The target surface covered by the starting nanobody took in a helix with acidic and hydrophobic side chains, a cysteine-bearing turn between short strands, and a later helix that trailed into a loop. It belonged to a CGNR zinc finger domain-containing protein from Paenibacillaceae. All structures and binding effects described here were inferred by computation, not observed in experiments.

Target sequence: MSPSLSRENFFLTIINQFDEHGVKPGSLEHTLQQLILDIAETVRSKSSLHSDLISRINRVFQEYQAVQLKVGLASQVDLAPMSSSYRHSTDEEQQIVLYTEFIDEPHQWKRLYMEALISLLEAIEKNRLELQRCIQCEAWYIPYQRAHVTKFCSSKCRNRYNYVMRTQKEPNISREEMPI

Starting nanobody: QVQLQESGGGTVQPGGSLKLSCSAAPEFRYFIKVMGWFRQAPGQEREFVAGIRLLSEITYYADSVKGRFTISRDNAMNAVYLQMNSVKAEDTAVYYCAAGKSPDGVKRPEDYDYWGQGTQVTVSS

In silico complex, binder last:
């Protein structure tokens, strides 16, 4: 699976858009939505993925039948490695790549949610993923620095939060009232 | 789509106390960002009573209830409570629980996307 390079952290785009959709109980979209959020909350709380949660993931993989396993060739010839003990060039270093491909329409919500699930699982597998929720806008984000953005997704949200707390106004003041 | 269940309404004497509760189904725990209480007396417009941002737990109150009412949330549940103390006759109204998907505002009906059916609170001697 190689889409992580082209779709790094795609799950963040999707998870922060969940509020914009009707959720029909019992649909695959609803199941995926709840699953992605439960996984994200597990990561945020620094808990381990329980076998229970893994079983839910595998059931969704079984139910979602529009993914095909495919084989391709990805060959690359290494030119002159540093050590003389290395193989310098081989015509036989053709590399087989196993990958997955979605075969249903690209803009269906169930497909987008499935892509987001895979993106989230890849982020967990590759690195120790950290997730937080912004205390001002409540969006999910990956914290970059511990000192000054651990509670906020951006300095904009931190500044707005400090303004609201200092002035006791609504959490988001009218845009006509804000300086340019 | 989101169903809000209210409880705790009833009749209470002036100066007494009453606790209202409101809950959303657990599957909506990640989508609801604000919850609040509104009230409507006969012949009156619906008015804001109290609101809370669920993640930060910052609370907001109408001036008419400050110091008498307290909004709070259950840490383990998708539930909010309105503790009504020192109630007055003018607190008589249908109380509506409301939930919103955006944390951008808490005091206006337009800030909320989902509404309960309402529970009657009657303050009488």
């Amino acid at each position: 699976m190689s889409p992580s390079l082209s779709r790094e952290n795609f799950f963040l785009t999707i998870i922060n858009q969940f509020d914009e959709h009707g959720v029909k109980p019992g649909s695959l979209e609803h199941t995926l939505q709840q699953l992605i959020l439960d996984i994200a909350e597990t990561v945020r709380s620094k808990s381990s993925l329980h076998s229970d949660l893994i079983s839910r993931i595998n059931r969704v993989f079984q139910e979602y039948q529009a993914v095909q396993l495919k084989v391709g060739l990805a060959s690359q010839v290494d030119l002159a490695p540093m050590s003389s003990s290395y193989r310098h060039s081989t015509d036989e270093e053709q590399q087989i790549v196993l990958y997955t491909e979605f075969i249903d329409e690209p803009h269906q919500w169930k497909r987008l949610y499935m892509e987001a699930l895979i993106s989230l699982l890849e982020a967990i597998e590759k690195n120790r993923l950290e997730l937080q929720r912004c205390i001002q806008c409540e969006a999910w984000y990956i914290p970059y620095q511990r000192a000054h953005v651990t509670k906020f997704c951006s300095s904009k949200c931190r500044n707005r939060y400090n303004y609201v707390m200092r002035t006791q106004k609504e959490p988001n003041i009218s845009r006509e009232e804000m300086p340019i | 789509q989101v169903q809000l269940q209210e409880s705790g309404g009833g009749t209470v004497q002036p100066g007494g106390s009453l606790k209202l509760s409101c809950s959303a189904a657990p599957e909506f725990r990640y989508f609801i960002k604000v919850m609040g209480w509104f009230r409507q007396a006969p012949g009156q417009e619906r008015e804001f009573v109290a609101g809370i941002r669920l993640l930060s737990e910052i609370t907001y109150y109408a001036d008419s209830v400050k110091g008498r009412f307290t909004i709070s949330r259950d840490n383990a549940m998708n539930a909010v409570y309105l503790q009504m103390n020192s109630v007055k006759a003018e607190d008589t109204a249908v109380y509506y629980c409301a939930a919103g998907k955006s944390p951008d505002g808490v005091k206006r009906p337009e800030d909320y996307d989902y509404w309960g059916q309402g529970t009657q609170v009657t303050v009488s001697s």

Residues are numbered sequentially along each chain, not by an antibody scheme. Each round edited the parent, the best nanobody so far, and edits were carried forward only if they improved on it.

Round 1 put leucine in place of Ile58 and phenylalanine in place of Tyr60, both in CDR2. The isoleucine had rested against target Tyr161 and Met165, and the tyrosine against target Pro171. The pair was predicted to strengthen binding and was kept. Leu58 still touched Met165, while Phe60 lay against target Val164 and Gln168. A ring without a hydroxyl may have suited this partly hydrophobic patch, though neither edit was tested alone.

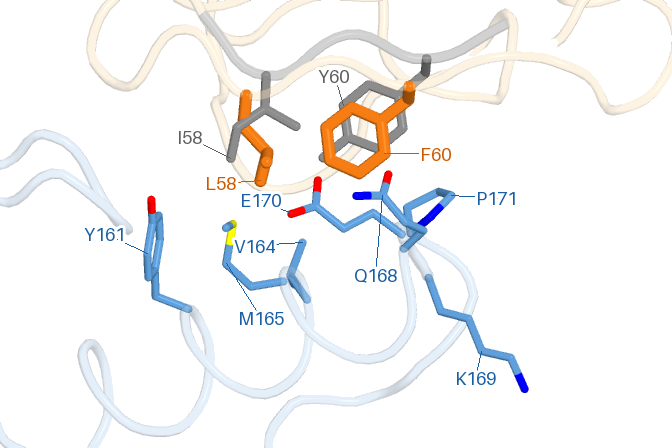
Leucine in place of Ile58 and phenylalanine in place of Tyr60, with old side chains gray, new ones orange, and target residues including Val164, Met165 and Gln168 blue. Only one of the repeated predictions is pictured each time, with dashes for its possible hydrogen bonds; the text follows the consensus of the predictions, so the two can differ.

Round 2 tried histidine in place of Pro103 and alanine in place of Asp113, in CDR3. The proline had touched target Cys137 and Glu138, whereas the aspartate had no regular partner. Predicted binding was about unchanged, so the parent stayed. His103 kept the proline's contacts and hydrogen-bonded to the backbone of target Gln136 and Cys137, and binder Lys33 gained a salt bridge to target Glu138. Such polar bonds may only have repaid the cost of shedding water.

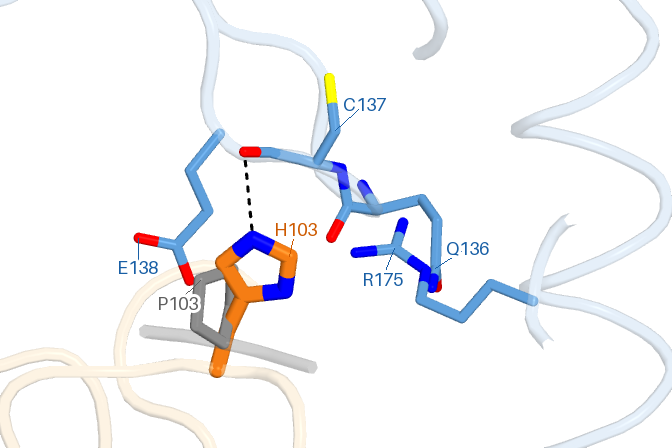
Histidine in place of Pro103, beside target Gln136, Cys137 and Glu138.

In round 3, CDR1 received arginine in place of Glu27 and asparagine in place of Tyr30. The backbone of Glu27 had bonded to target Gln34, and Tyr30 had lain across target Leu37, Asp38 and Glu41, hydrogen-bonding to Asp38. This variant was expected to be a weaker binder. Arg27 reached target Val23, Pro25 and His30, while Asn30 bonded to target Gln33 and still touched Leu37. Neither Asn30 nor binder Arg29 held Asp38 now, a loss that perhaps outweighed the gains.

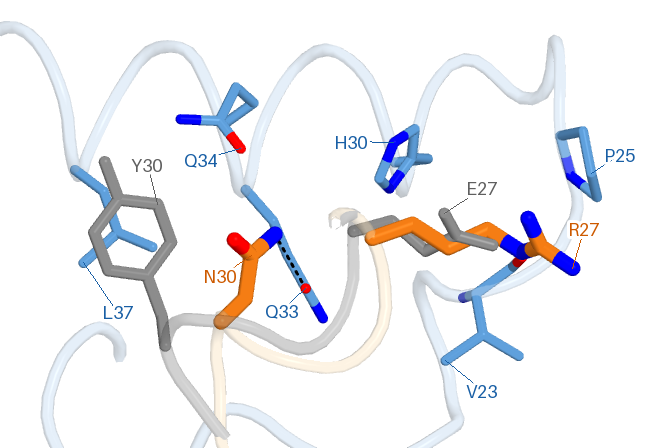
Arginine in place of Glu27 and asparagine in place of Tyr30, with the old binder overlaid on the new pose near target Val23, Gln33 and Leu37.

Round 4 combined aspartate in place of Glu27, glycine in place of Arg29, leucine in place of Phe31 and isoleucine in place of Leu55. In CDR1, Glu27 had bonded to target Gln34, Arg29 had paired with target Asp38, and Phe31 had touched target Phe18, Gln33 and Leu37. Leu55 in CDR2 had rested on target Arg133, Ile135 and Glu138. The modelled interface deteriorated sharply, and the nanobody could not be placed reliably. Removing the salt bridge to Asp38 was one of several plausible causes.

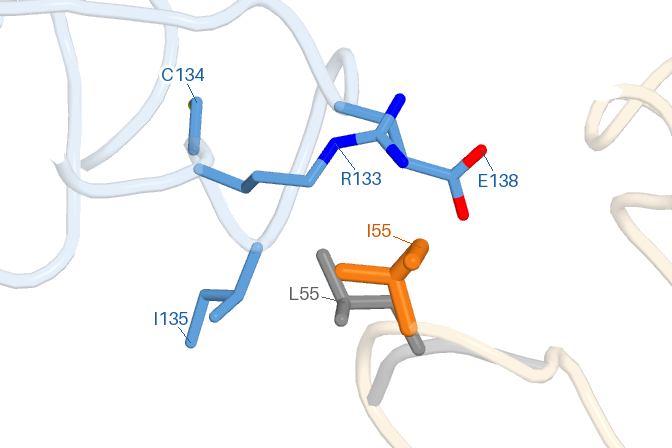
Isoleucine in place of Leu55, with target Arg133, Ile135 and Glu138.

Round 5 repeated histidine in place of Pro103 and alanine in place of Asp113, adding lysine in place of Asp104 and glutamate in place of Pro109. Of these CDR3 residues, Pro103 had touched target Cys137 and Glu138, the backbone of Asp104 had bonded to target Arg160, and the others had no lasting contacts. The design was predicted to bind better and became the parent. His103 bonded as in round 2, Lys104 grazed target Glu170, and Glu109 and Ala113 stayed unengaged. Comparison with round 2 pointed to the added edits, perhaps because an acid was removed near Glu170.

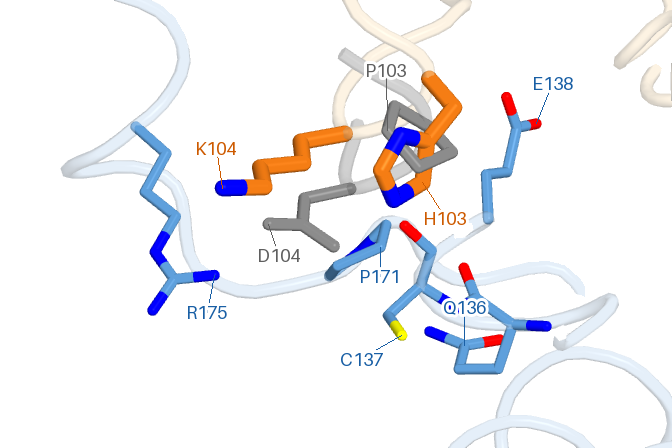
Histidine in place of Pro103 and lysine in place of Asp104, near target Gln136, Cys137, Glu138 and Pro171.

Round 6 brought tyrosine in place of Phe31, phenylalanine in place of Arg53, leucine in place of Gly105 and glycine in place of Arg108. Phe31 had touched target Gln33 and Gln34, and Arg53 in CDR2 had hydrogen-bonded to target Gln136. In CDR3, Gly105 had brushed target Glu170, and Arg108 had no settled partner. The set was expected to hurt badly and gave no dependable bound structure. Phenylalanine could not supply the arginine's hydrogen bond, which may have contributed.

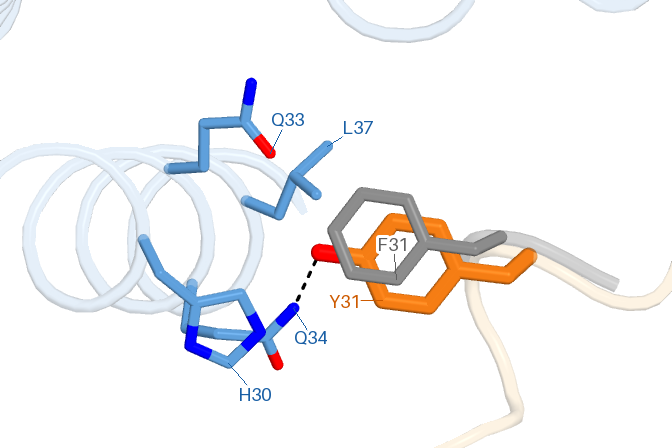
Tyrosine in place of Phe31, with target His30, Gln33, Gln34 and Leu37.

Round 7 paired isoleucine in place of Leu55 with arginine in place of Lys104. The leucine had lain against target Arg133 and Glu138, and the lysine had just reached target Glu170. These edits were predicted to weaken binding greatly. Ile55 kept the same neighbours and the backbone of Arg104 bonded to target Asn172, but binder Arg53 and His103 both lost their bonds to target Gln136. Even chemically conservative edits could apparently disturb the hold on this turn.

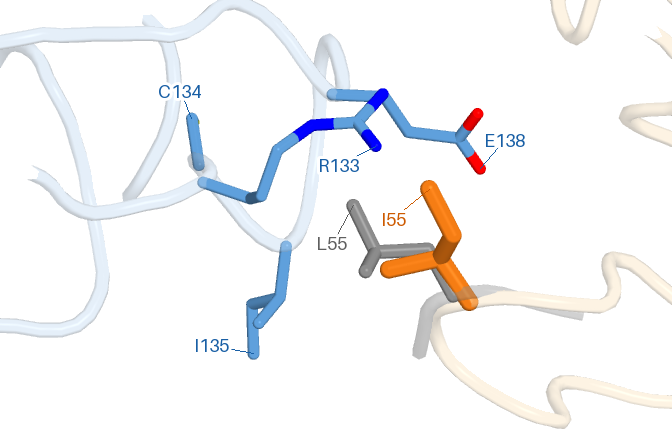
Isoleucine in place of Leu55, beside target Arg133, Cys134, Ile135 and Glu138.

Round 8 gave CDR3 valine in place of Lys101, which had no stable contact, and methionine in place of Val106, which had touched target Glu170 and bonded to it through its backbone. The result was predicted to bind worse. Neither new residue engaged the target, and the nanobody shifted. Binder Arg53 traded target Gln136 for Glu138, and binder Lys107 released the backbone of target Gln168. An altered loop shape was a possible cause.

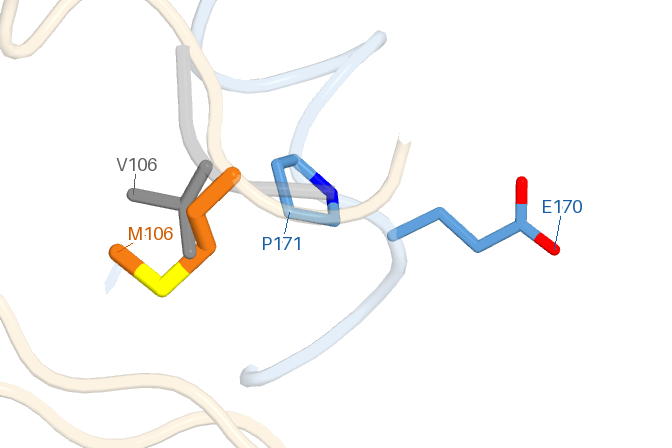
Methionine in place of Val106, with target Glu170 and Pro171.

Round 9 introduced arginine in place of Tyr30 and histidine in place of Phe60. Tyr30 had covered target Leu37 and bonded to target Asp38, while Phe60 had leaned on target Val164 and Gln168. A much weaker binder was expected, and no trustworthy arrangement of the complex emerged. The more polar replacements may have been poor partners for Leu37 and Val164.

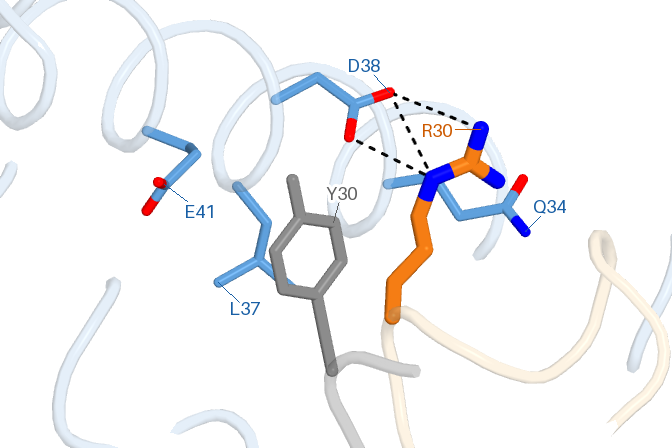
Arginine in place of Tyr30, with target Gln34, Leu37, Asp38 and Glu41.

Round 10 tested methionine in place of Lys104, which had skimmed target Glu170, and valine in place of the unengaged Arg108. The edits were expected neither to help nor to hurt, and were not kept. Met104 settled against target Glu170 and Pro171, and binder Arg53 and Gly105 gained bonds to Glu170. However, binder His103 and Lys107 lost theirs to target Cys137 and Gln168, respectively, so gains and losses may have cancelled.

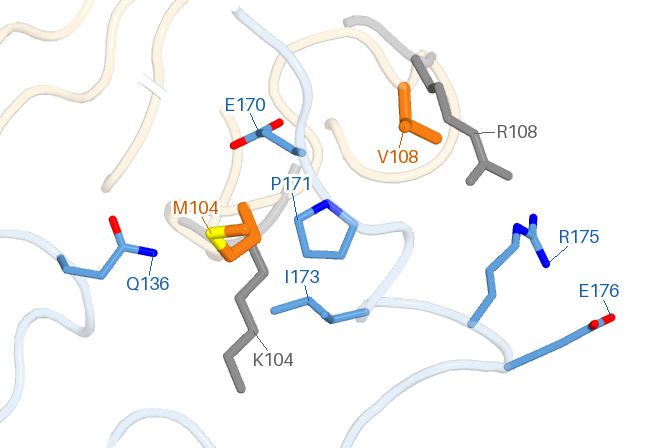
Methionine in place of Lys104 and valine in place of Arg108, with target Glu170, Pro171 and Ile173.

Round 11 used histidine in place of both Tyr30 and Lys107. The tyrosine had held target Leu37 and Asp38, and the lysine had touched target Glu170 and bonded to the backbone of target Gln168. The modelled interface was about as good as before, leaving the parent in place. In a shifted pose, binder His30 still touched Leu37 and bonded to Asp38, while His107 made only glancing contacts. Another hydrogen-bonding ring seemed able to do the tyrosine's job.

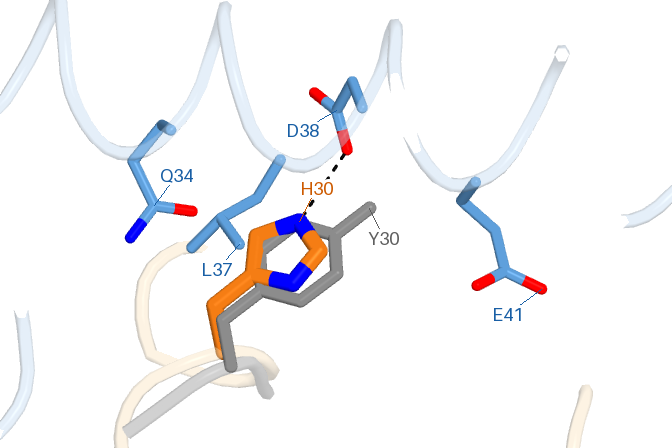
Histidine in place of Tyr30, beside target Gln34, Leu37, Asp38 and Glu41.

Round 12 put arginine in place of Lys33, tyrosine in place of Phe60, and aspartate in place of both Gly105 and Lys107. Lys33 in CDR1 had formed a salt bridge with target Asp19, close to the like charge of target Arg133. Phe60 had touched target Val164 and Gln168, Gly105 had brushed target Glu170, and Lys107 had contacted both Gln168 and Glu170. Binding was predicted to weaken severely, with no clear placement of the nanobody. The new acids may have been repelled by Glu170.

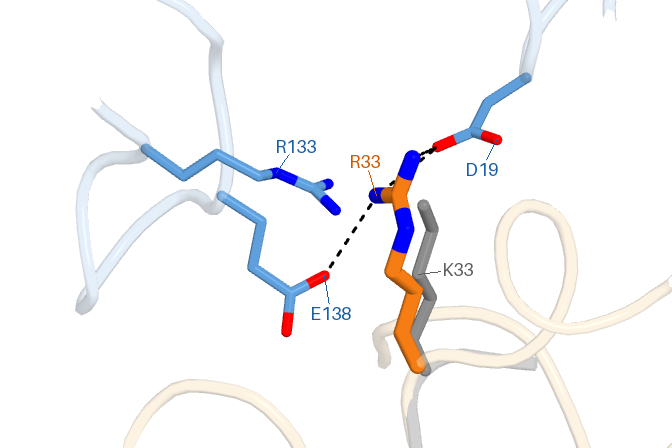
Arginine in place of Lys33, with target Asp19, Arg133 and Glu138.

Round 13 tried proline in place of Arg53, the partner of target Gln136, and histidine in place of Gly105, at the edge of target Glu170. This design was predicted to bind far worse, and its position on the target was uncertain. Proline lacked the arginine's hydrogen-bonding groups and might also have distorted CDR2, though the histidine could not be ruled out.

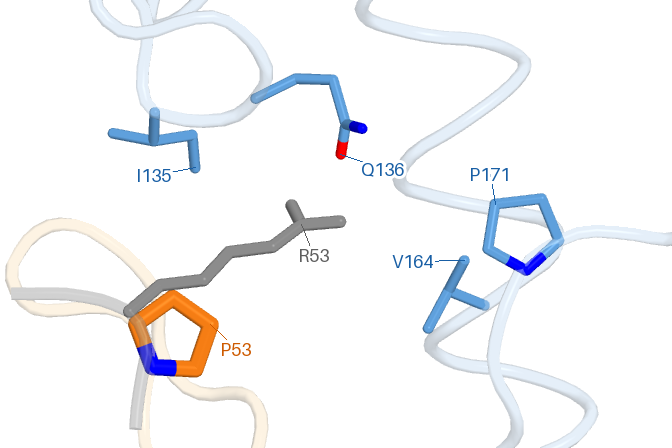
Proline in place of Arg53, with target Ile135, Gln136, Val164 and Pro171.

Round 14 restored isoleucine in place of Leu58 and tyrosine in place of Phe60. Leu58 had touched target Val164 and Met165, and Phe60 target Val164 and Gln168. The modelled interface deteriorated. Ile58 added a contact with target Tyr161, but Tyr60 scarcely reached its neighbours, and binder Arg53 and Lys107 lost their bonds to target Gln136 and Gln168. As in round 1, leucine and phenylalanine appeared to fit better as a pair.

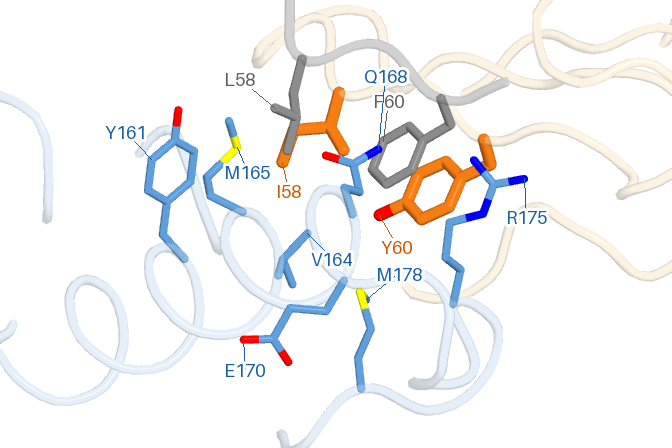
Isoleucine in place of Leu58 and tyrosine in place of Phe60, near target Tyr161, Val164, Met165 and Gln168.

Round 15 combined phenylalanine in place of Arg53, leucine in place of both Ser56 and Gly105, and glycine in place of Asp111. In CDR2, Arg53 had bonded to target Gln136 and Ser56 had sat against target Ile135. Gly105 had grazed target Glu170, and Asp111 had no consistent contact. The edits were expected to hurt greatly, leaving no reliable complex to inspect. Bulky hydrophobic groups may have crowded the target's turn while removing a polar bond to it.

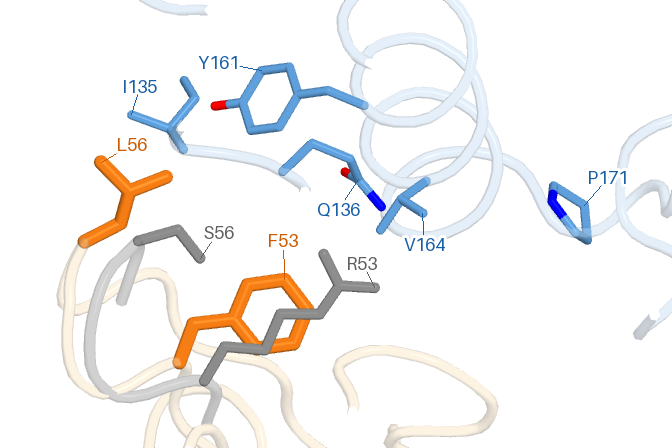
Phenylalanine in place of Arg53 and leucine in place of Ser56, with target Ile135, Gln136 and Tyr161.

Round 16 set arginine in place of Ser56, against target Ile135, and leucine in place of Gly105, beside target Glu170. The variant was expected to be a far weaker binder, and its binding mode was unresolved. The space around the small serine may not have accommodated arginine, although this round alone could not separate the edits.

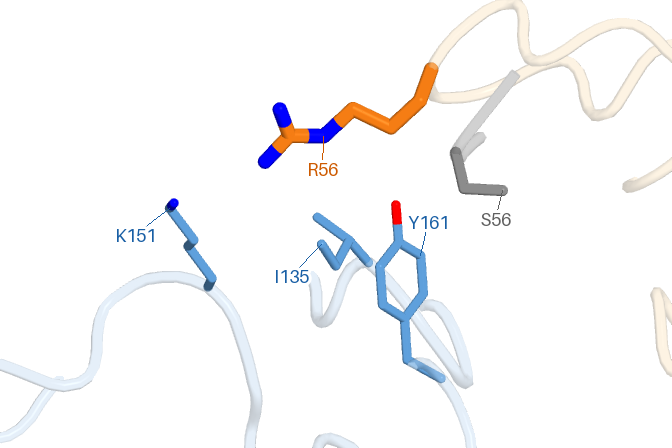
Arginine in place of Ser56, with target Ile135, Lys151 and Tyr161.

Round 17 paired proline in place of Thr59, in CDR2, with leucine in place of Gly105. The old residues had only brushed target Gln168 and Glu170, respectively. The modelled interface improved, and both edits passed into the parent. The backbones of binder Pro59 and framework Tyr61 now bonded to Gln168, Leu58 reached target Tyr161, and Arg53 gained a salt bridge to Glu170. Leu105 lightly touched target Ile173, while some CDR1 and CDR3 contacts lapsed. Proline may have steadied a useful backbone shape. Since Leu105 was tolerated here, its companion edits became the likelier causes in rounds 6, 15 and 16.

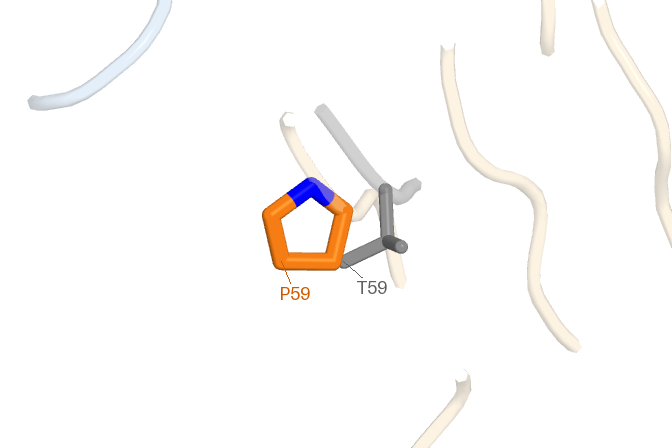
Proline in place of Thr59, with no target residue near enough to be drawn.

Round 18 tested glutamate in place of Leu55 and asparagine in place of His103. Leu55 had rested on target Arg133 and Glu138, while His103 had touched target Cys137 and Glu138 and bonded to the backbone of target Gln136. Much worse binding was predicted, without a credible bound pose. An acid beside Glu138 and a smaller side chain over the turn could each have contributed.

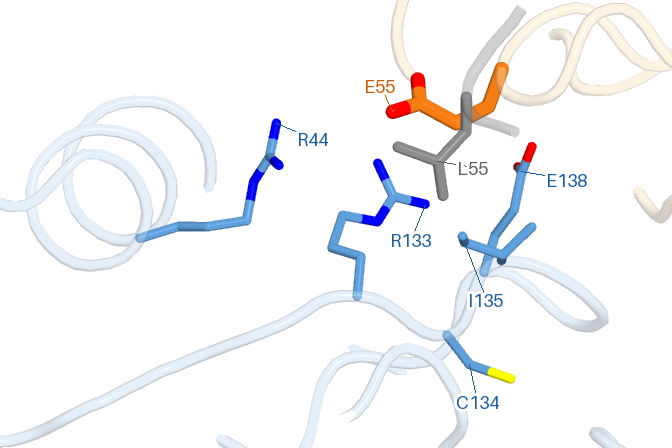
Glutamate in place of Leu55, with target Arg44, Arg133, Ile135 and Glu138.

The best design overall came from round 17. It carried Leu58 and Phe60 from round 1, His103, Lys104, Glu109 and Ala113 from round 5, and the added Pro59 and Leu105. It was predicted to bind far better than the starting nanobody, with moderate confidence in its modelled interface.

Final nanobody: QVQLQESGGGTVQPGGSLKLSCSAAPEFRYFIKVMGWFRQAPGQEREFVAGIRLLSELPFYADSVKGRFTISRDNAMNAVYLQMNSVKAEDTAVYYCAAGKSHKLVKREEDYAYWGQGTQVTVSS

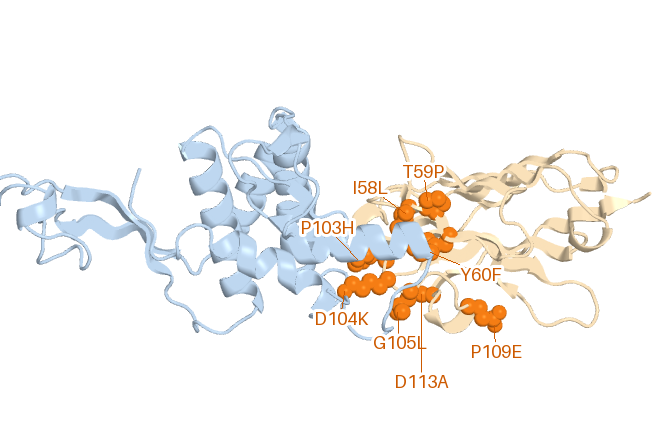
The whole final complex, with the target pale blue, the binder pale orange and the side chains that differ from the start as orange spheres.

The predictions favored a binder whose CDR2 spanned the target's turn and later helix. That meant hydrophobic Leu58 and Phe60 over target Tyr161, Val164 and Met165, with the backbone around Pro59 bonding to target Gln168. It also meant Arg53 reaching target Gln136 and Glu170, leucine at 55 against target Arg133 and Glu138, and a small residue at 56 beside target Ile135. In CDR1, the favored designs kept basic Arg29 and Lys33 opposite target Asp38 and Asp19, and a hydrogen-bonding ring at 30. In CDR3, His103 and Lys107 bonded to the target's backbone, though neither appeared indispensable, and position 104 accepted lysine or methionine. Because edits always came in groups, the cautions were inferences too: the predictions argued against replacing Arg53 or Leu55, enlarging Ser56, giving up the hold on target Asp38, or placing acids beside target Glu138 and Glu170.